# Nanobody replacements against a Hymenobacter DUF4844 protein

The nanobody covers a mostly helical surface on a DUF4844 domain-containing protein from Hymenobacter, where a hydrophobic patch lies beside a cluster of glutamates. All structures and binding effects described here are computed, and none is measured.

Target sequence: MQTTLFQKLESYVTRNNFPLADWDQRGLMPSSEETQQEMQVALVDFLRFLQSCIATLAPGSKPLTLAVQEYLEEWDIIEFDTEEREYLYDLACEILLIVGVNPDDISI

Starting nanobody: DVQLVESGGGLVQPGGSLRLSCAASESLSSILFVAWYRQGPGEQRELVAVITKKLNTFYADSVKGRFTISRDNAKNMVYLLMSNLRPEDTAVYYCNRLPGEPWGQGTQVTVSS

Folding the sequences together gives this model.
């Protein structure tokens, strides 16, 4: 059974996006649990934005790419350190593929 | 909760012009994306034009060169200037924003000879 794009995005809202193994693969000590919770809030904000977009914009469409570009330019993640922001951007790129936006089309 | 209210529709002859207005109940300057959609009788709602917070625009091929979207954050208004109207432009026109809000009542545009 094919899962809807909305449901695929929702799966990222509910999963553990920052498992210990992924920190280890990055060669990093995990951020504090409090910081990881803040990172999850930022990621969920992006996921909810995308869910709103796909209700009225076609996946992979130019208007969707435009909306994503402007969202990410102002994504409120400046309080995180460089490695934490890189982690968030890697997840964002993975998520963009779900809605058909090529991360190479996004300039940040 | 920001509401967007459409106005400015009416009856116009082919080749005529109308300007639709989209009034925001709160500050428009924080709204990333505003778009006009239209829905003809028995049809699905289709995207017509987009304007972003940074004033980037997009137009559907069917209206490109005839319609102009603009945004006035100081007045909390988004406009759709429609020129050289054709009978196939007849529809209820809606404005909406991202993140999404419920659809409003829209404004009827009728192009009739």
């Amino acid at each position: 059974m094919q899962t809807t794009l909305f449901q695929k995005l929702e799966s990222y809202v509910t999963r553990n996006n920052f498992p210990l193994a992924d920190w280890d693969q990055r060669g990093l000590m995990p951020s504090s649990e409090e910081t990881q919770q803040e990172m999850q809030v930022a990621l969920v904000d992006f996921l909810r934005f995308l869910q709103s977009c796909i209700a009225t914009l076609a996946p992979g469409s130019k208007p969707l790419t435009l909306a994503v570009q402007e969202y990410l330019e102002e994504w409120d993640i400046i309080e995180f350190d460089t490695e934490e922001r890189e982690y968030l951007y890697d997840l964002a790129c993975e998520i963009l593929l779900i809605v058909g936006v090529n991360p190479d089309d996004i300039s940040i | 909760d920001v509401q967007l209210v459409e106005s400015g529709g009416g009856l116009v002859q082919p080749g005529g012009s109308l300007r639709l207005s989209c009034a925001a109940s709160e500050s428009l300057s924080s709204i990333l994306f505003v778009a006009w959609y239209r829905q003809g009788p028995g049809e699905q709602r289709e995207l017509v034009a987009v304007i972003t917070k940074k004033l980037n625009t997009f137009y559907a091929d069917s209206v490109k060169g005839r319609f102009t979207i603009s945004r006035d954050n100081a007045k909390n208004m988004v406009y759709l200037l429609m020129s050289n109207l054709r009978p196939e432009d007849t529809a209820v026109y809606y404005c909406n924003r991202l993140p999404g809000e419920p659809w409003g009542q829209g404004t009827q545009v009728t192009v009739s000879s």

Numbering is sequential along each chain rather than by an antibody scheme. Target residues are marked as such, and all others belong to the binder. Each trial modifies the parent, the best design so far.

## Trial 1: L32M+K53N

The L32M+K53N variant is predicted to bind far worse than the parent. In the parent, L32 of CDR1 packs against target F49, E70 and Y71. K53 of CDR2 forms a salt bridge with target E74 and a backbone hydrogen bond with target E70. The variant has no reliable pose, and this trial cannot apportion the loss between the replacements.

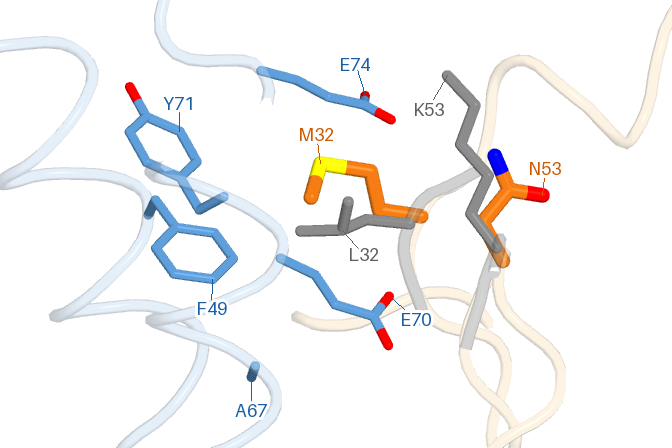
L32M+K53N near target F49, A67, E70, Y71 and E74, with old side chains gray, new ones orange and target residues blue. Throughout, dashed lines are the polar contacts of just the one model drawn; some don't hold up in repeat predictions, and the text doesn't count them.

## Trial 2: K53Y

In silico, the affinity of K53Y falls steeply, and no dependable pose emerges. Tyrosine puts a bulky, neutral ring where lysine pairs with target E74, which suggests that this acidic edge favors a flexible, positive side chain.

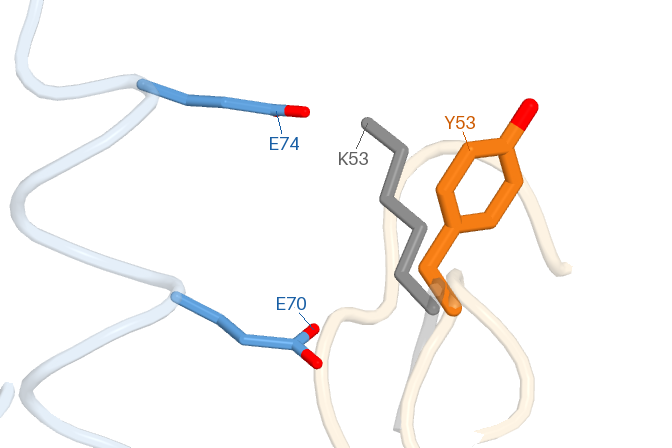
K53Y laid onto the parent's pose, beside target E70 and E74.

## Trial 3: L32M

L32M alone probably makes a much poorer binder. The model again finds no convincing pose, so this replacement suffices for a loss like that in trial 1. Methionine is hydrophobic but unbranched and more flexible, and may fit less snugly than leucine against target F49 and Y71.

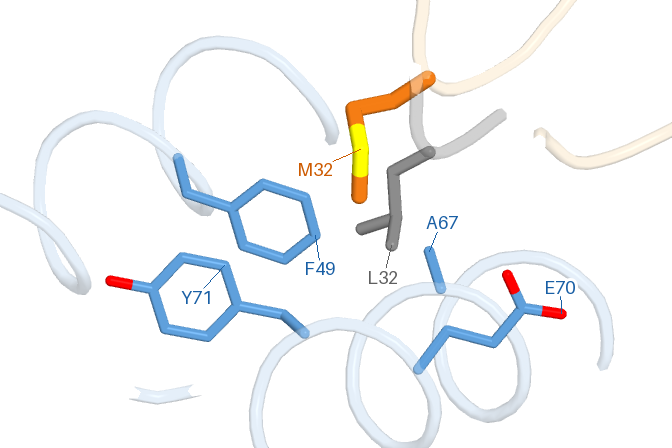
L32M with target F49, A67, E70 and Y71.

## Trial 4: L98G

With L98G, predicted binding is severely impaired. The parent's L98, in CDR3, rests on target C53, whereas the variant cannot be placed with confidence. Glycine removes the side chain and loosens the backbone, and either effect could matter.

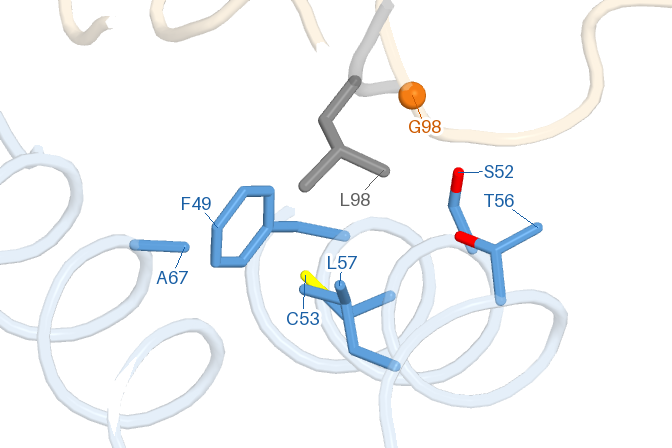
L98G laid onto the parent's pose, near target F49, S52, C53, T56 and L57.

## Trial 5: F33L+G100T

The F33L+G100T variant is predicted to bind better and becomes the parent. In CDR1, the smaller L33 keeps phenylalanine's contact with target A67 but not with target L57. In CDR3, T100 retains glycine's backbone hydrogen bond to target S52, adds another hydrogen bond to it and packs against target T56. K53 loses its backbone bond to target E70. Threonine's hydroxyl and methyl groups plausibly suit these small polar neighbors, but neither replacement is isolated.

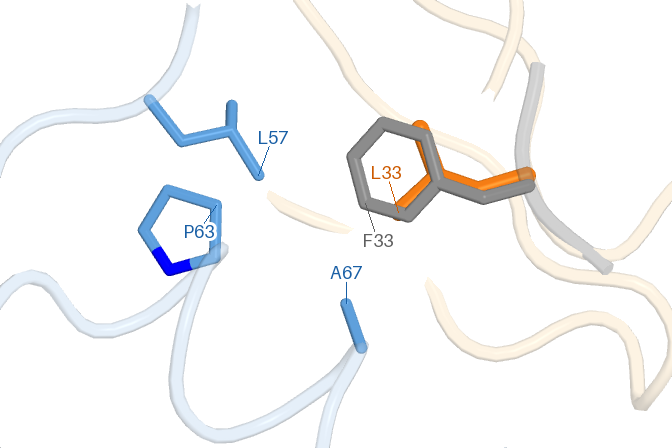
F33L with target L57, P63 and A67.

## Trial 6: V50I

Computed affinity improves with V50I, which is carried forward. Valine at this CDR2 position only grazes target P63, while isoleucine, one carbon larger, packs against it. L33 and P99 both gain contact with target F49, although N56 loses its packing on target L66, as does T100 on target T56. The extra carbon seems to fill a hydrophobic gap.

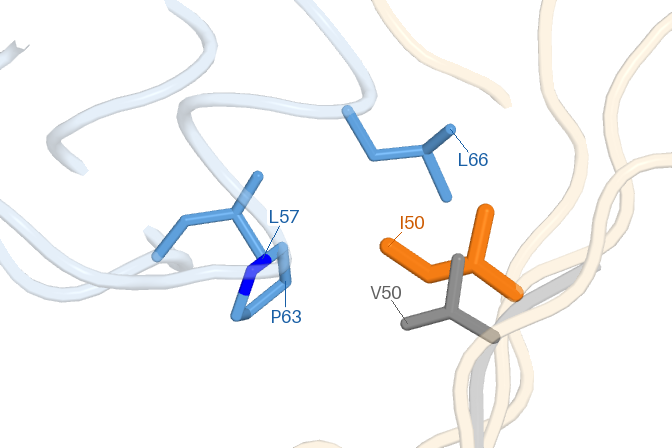
V50I with target L57, P63 and L66.

## Trial 7: P99G

P99G is probably a far weaker binder than the parent. Proline in CDR3 lies against target F49, whereas glycine merely brushes target T56. L47 also leaves target L57, and T100 loses its backbone bond to target S52. Proline may both supply a nonpolar surface and hold the loop in shape.

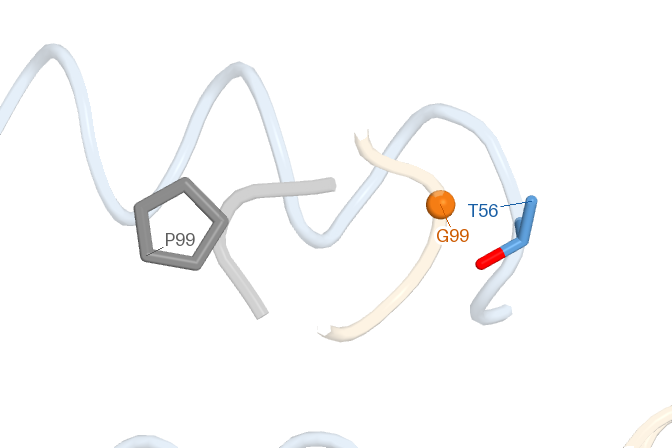
P99G near target T56, with the parent laid onto the new pose.

## Trial 8: F58L

Modelled binding is impaired by F58L. Leucine at this CDR2 position keeps phenylalanine's contacts with target K62 and P63 and adds target L66, while L33 loses target F49. A flat ring may suit this surface better, though the local contacts do not explain the decline.

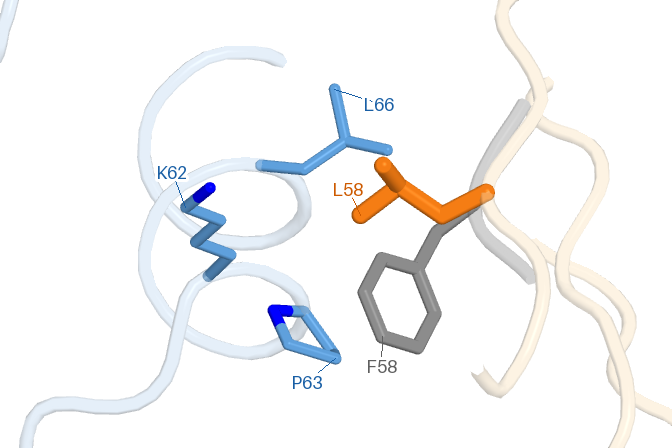
F58L with target K62, P63 and L66.

## Trial 9: L98F+T100L

For L98F+T100L, the predicted interface is much weaker. F98 touches target C53 and L57, as leucine does in the parent, but L100 cannot replace threonine's hydrogen bonds to target S52 and makes no stable contact.

Elsewhere, L32 trades target F49 for target E74, Y37 loses its hydrogen bond to target T56, and L47 leaves target L57. New packing of L33 on target E70 and P99 on target S52 does not compensate. The two larger side chains may together displace the binder.

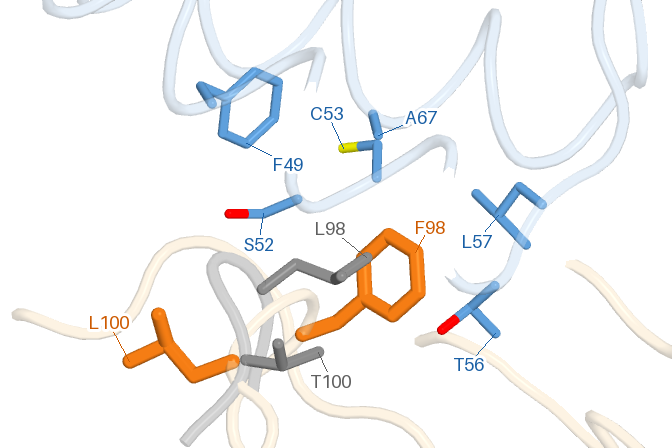
L98F+T100L with target F49, S52, C53, T56, L57 and A67.

## Trial 10: F58Y+P99R

In silico, affinity declines with F58Y+P99R. Y58 keeps target P63 but loses target K62. R99 preserves proline's packing on target F49 and adds a salt bridge to target D45. L32 gains target E74, but L33 loses target F49 and T100 loses its backbone bond to target S52. The new charge pair evidently does not offset the combined cost, which cannot be assigned to either replacement.

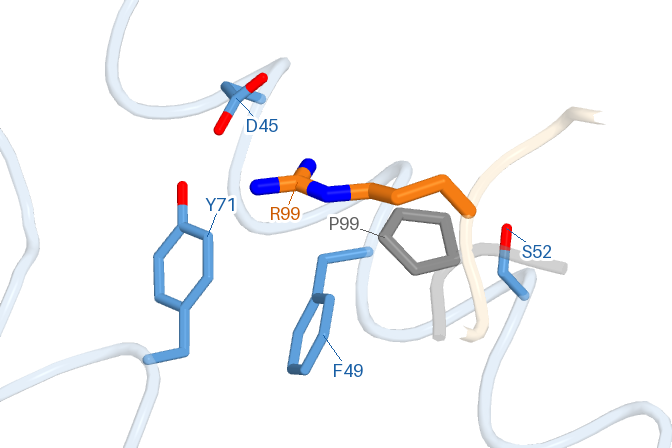
P99R with target D45, F49, S52 and Y71.

## Trial 11: L33F+L98S

L33F+L98S is expected to be a much worse binder, and it yields no trustworthy pose. In the parent, L33 packs against target F49 and A67, and L98 against target C53 and L57. Phenylalanine at 33 is compatible with the starting pose, so the small, polar S98 is the likelier cause, although this is untested.

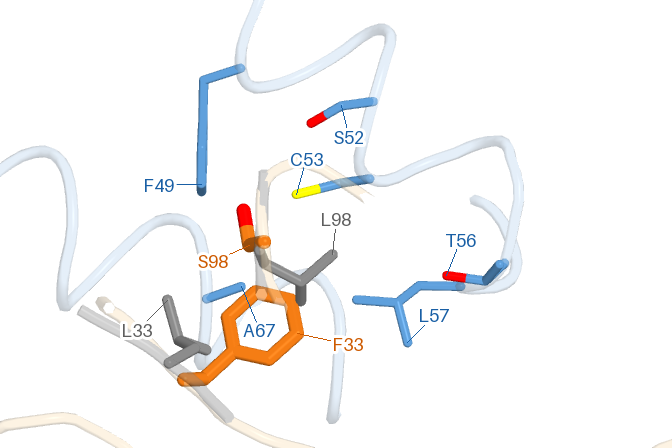
L33F+L98S with target F49, S52, C53, T56, L57 and A67.

## Trial 12: T52S

Predicted binding is improved by T52S, and this variant becomes the parent. Serine in CDR2 keeps threonine's hydrogen bond and packing with target E70 but gives up target L66, while I50 gains target L57. Removing the methyl group may let the loop settle closer while preserving the hydroxyl that the glutamate accepts.

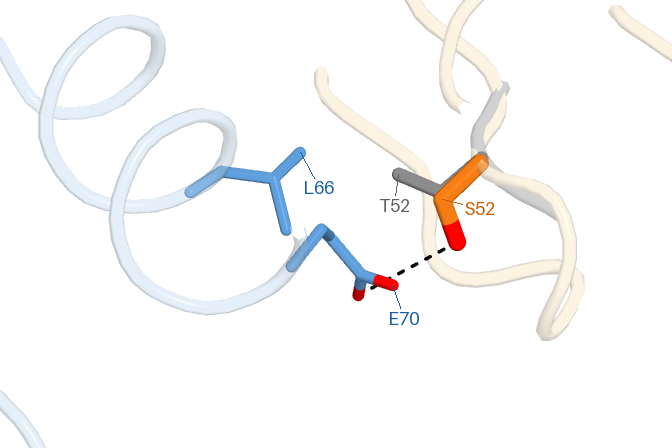
Binder T52S with target L66 and E70.

## Trial 13: P99K

The P99K variant is predicted to bind far less well. Lysine gives up proline's packing on target F49 and only skims target S52. L32 also loses target F49, I50 loses target L57, and L98 shifts from target C53 to target L57. As with glycine, the loss of the rigid ring appears to unsettle neighboring contacts.

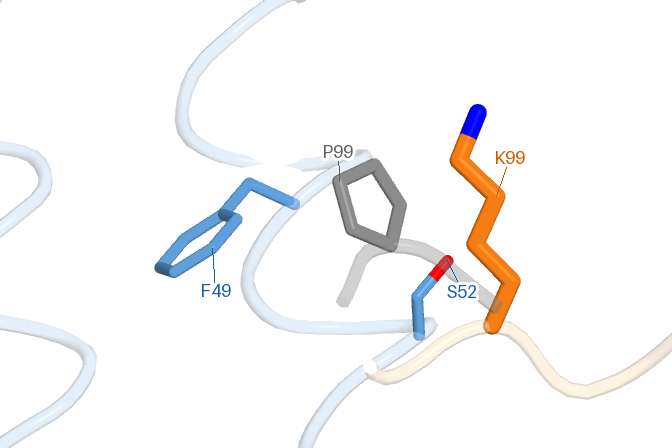
P99K with target F49 and S52.

## Trial 14: I50P+L98T

Computed affinity drops sharply with I50P+L98T, and no credible pose remains. The parent's I50 packs against target L57 and P63, and its L98 against target C53. Proline may distort the strand leading into the CDR2 loop, while threonine is shorter and more polar than leucine. Either could be responsible.

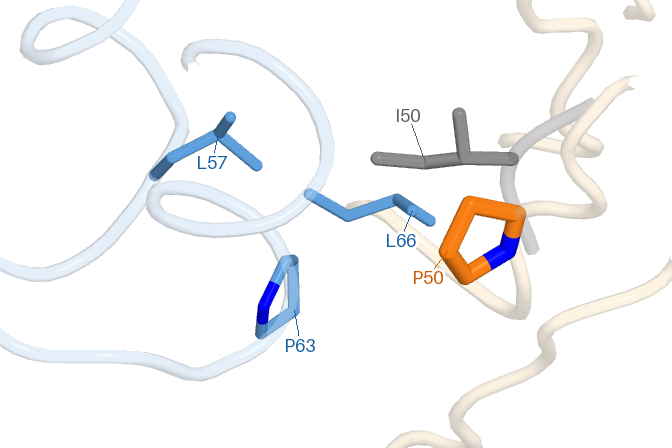
I50P with target L57, P63 and L66.

## Trial 15: L98I

L98I probably weakens binding. Isoleucine contacts target L57 instead of target C53, I50 loses target L57, and T100 loses a hydrogen bond to target S52. Because the two residues are isomers, shape appears to matter here as well as hydrophobicity, consistent with the poorer predictions for every other variant at 98.

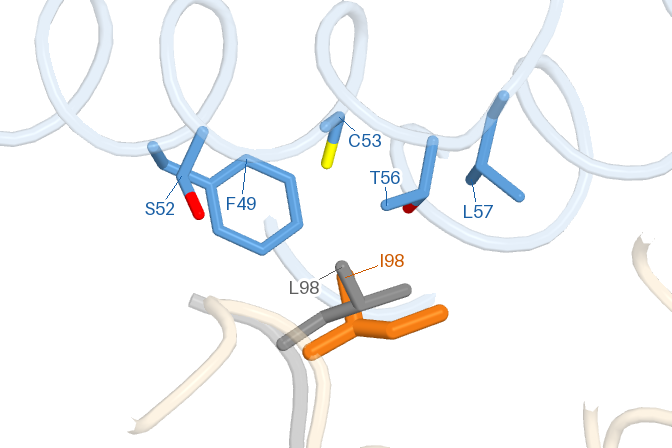
L98I with target F49, S52, C53, T56 and L57.

## Trial 16: K54T+T57Y

With K54T+T57Y, both in CDR2, modelled binding is impaired. T54 exchanges lysine's salt bridge with target E73 for a hydrogen bond to target E70. Y57, like the threonine it replaces, makes only marginal contact with target L66. The lost charge pair is a plausible but unisolated cause.

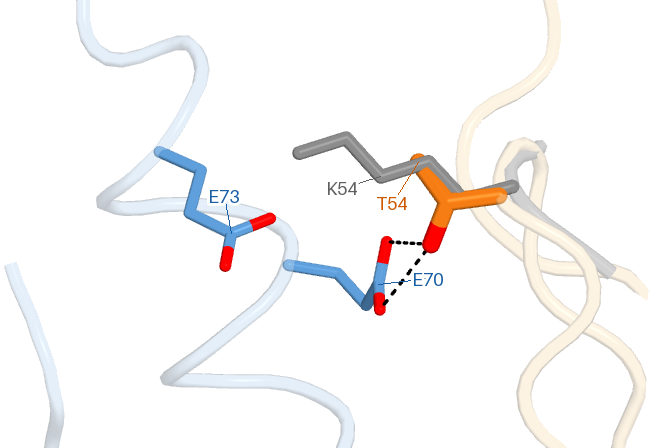
K54T with target E70 and E73.

## Trial 17: I50V

For I50V, the interface is predicted to be far weaker. Isoleucine packs against target L57 and P63, whereas valine hardly reaches target P63 and L66, and L33 loses target F49. New packing of K54, N56 and L98 on target E70, L66 and L57, respectively, does not make up the difference. This reversal supports the gap-filling interpretation of trial 6.

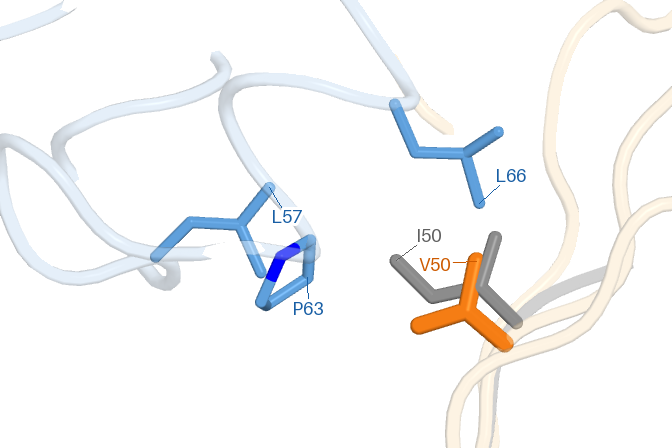
I50V with target L57, P63 and L66.

## What the predictions favor

The best design is that of trial 12, which carries F33L+V50I+T52S+G100T. It has a confidently modelled interface and is predicted to bind far better than the starting nanobody.

Final sequence: DVQLVESGGGLVQPGGSLRLSCAASESLSSILLVAWYRQGPGEQRELVAIISKKLNTFYADSVKGRFTISRDNAKNMVYLLMSNLRPEDTAVYYCNRLPTEPWGQGTQVTVSS

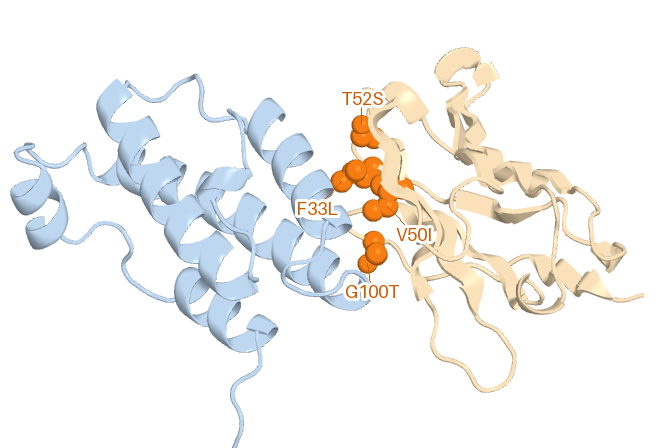
The final complex, with the target pale blue, the binder pale orange and side chains that differ from the start as orange spheres.

On the hydrophobic patch, the predictions favor closely fitted nonpolar side chains. L32, L33 and P99 gather around target F49, L98 meets target C53, I50 spans target L57 and P63, and F58 covers target K62 and P63. Framework residues Y37, L47 and W103 add contacts with target T56, L57 and P63 but are not varied.

At the polar margins, the models favor small hydroxyl-bearing residues and positive charge. Binder S52 and N56 hydrogen-bond to target E70, T100 does so to target S52, and K53 and K54 pair with target E74 and E73, respectively. The evidence for L33, K54 and T100 comes only from paired replacements.

The predictions argue against removing either lysine's charge, replacing the proline at 99 or the leucine at 98, and shortening I50. Even conservative exchanges, such as methionine at 32 or leucine at 58, are disfavored, so this surface appears to select for shape as well as chemical class.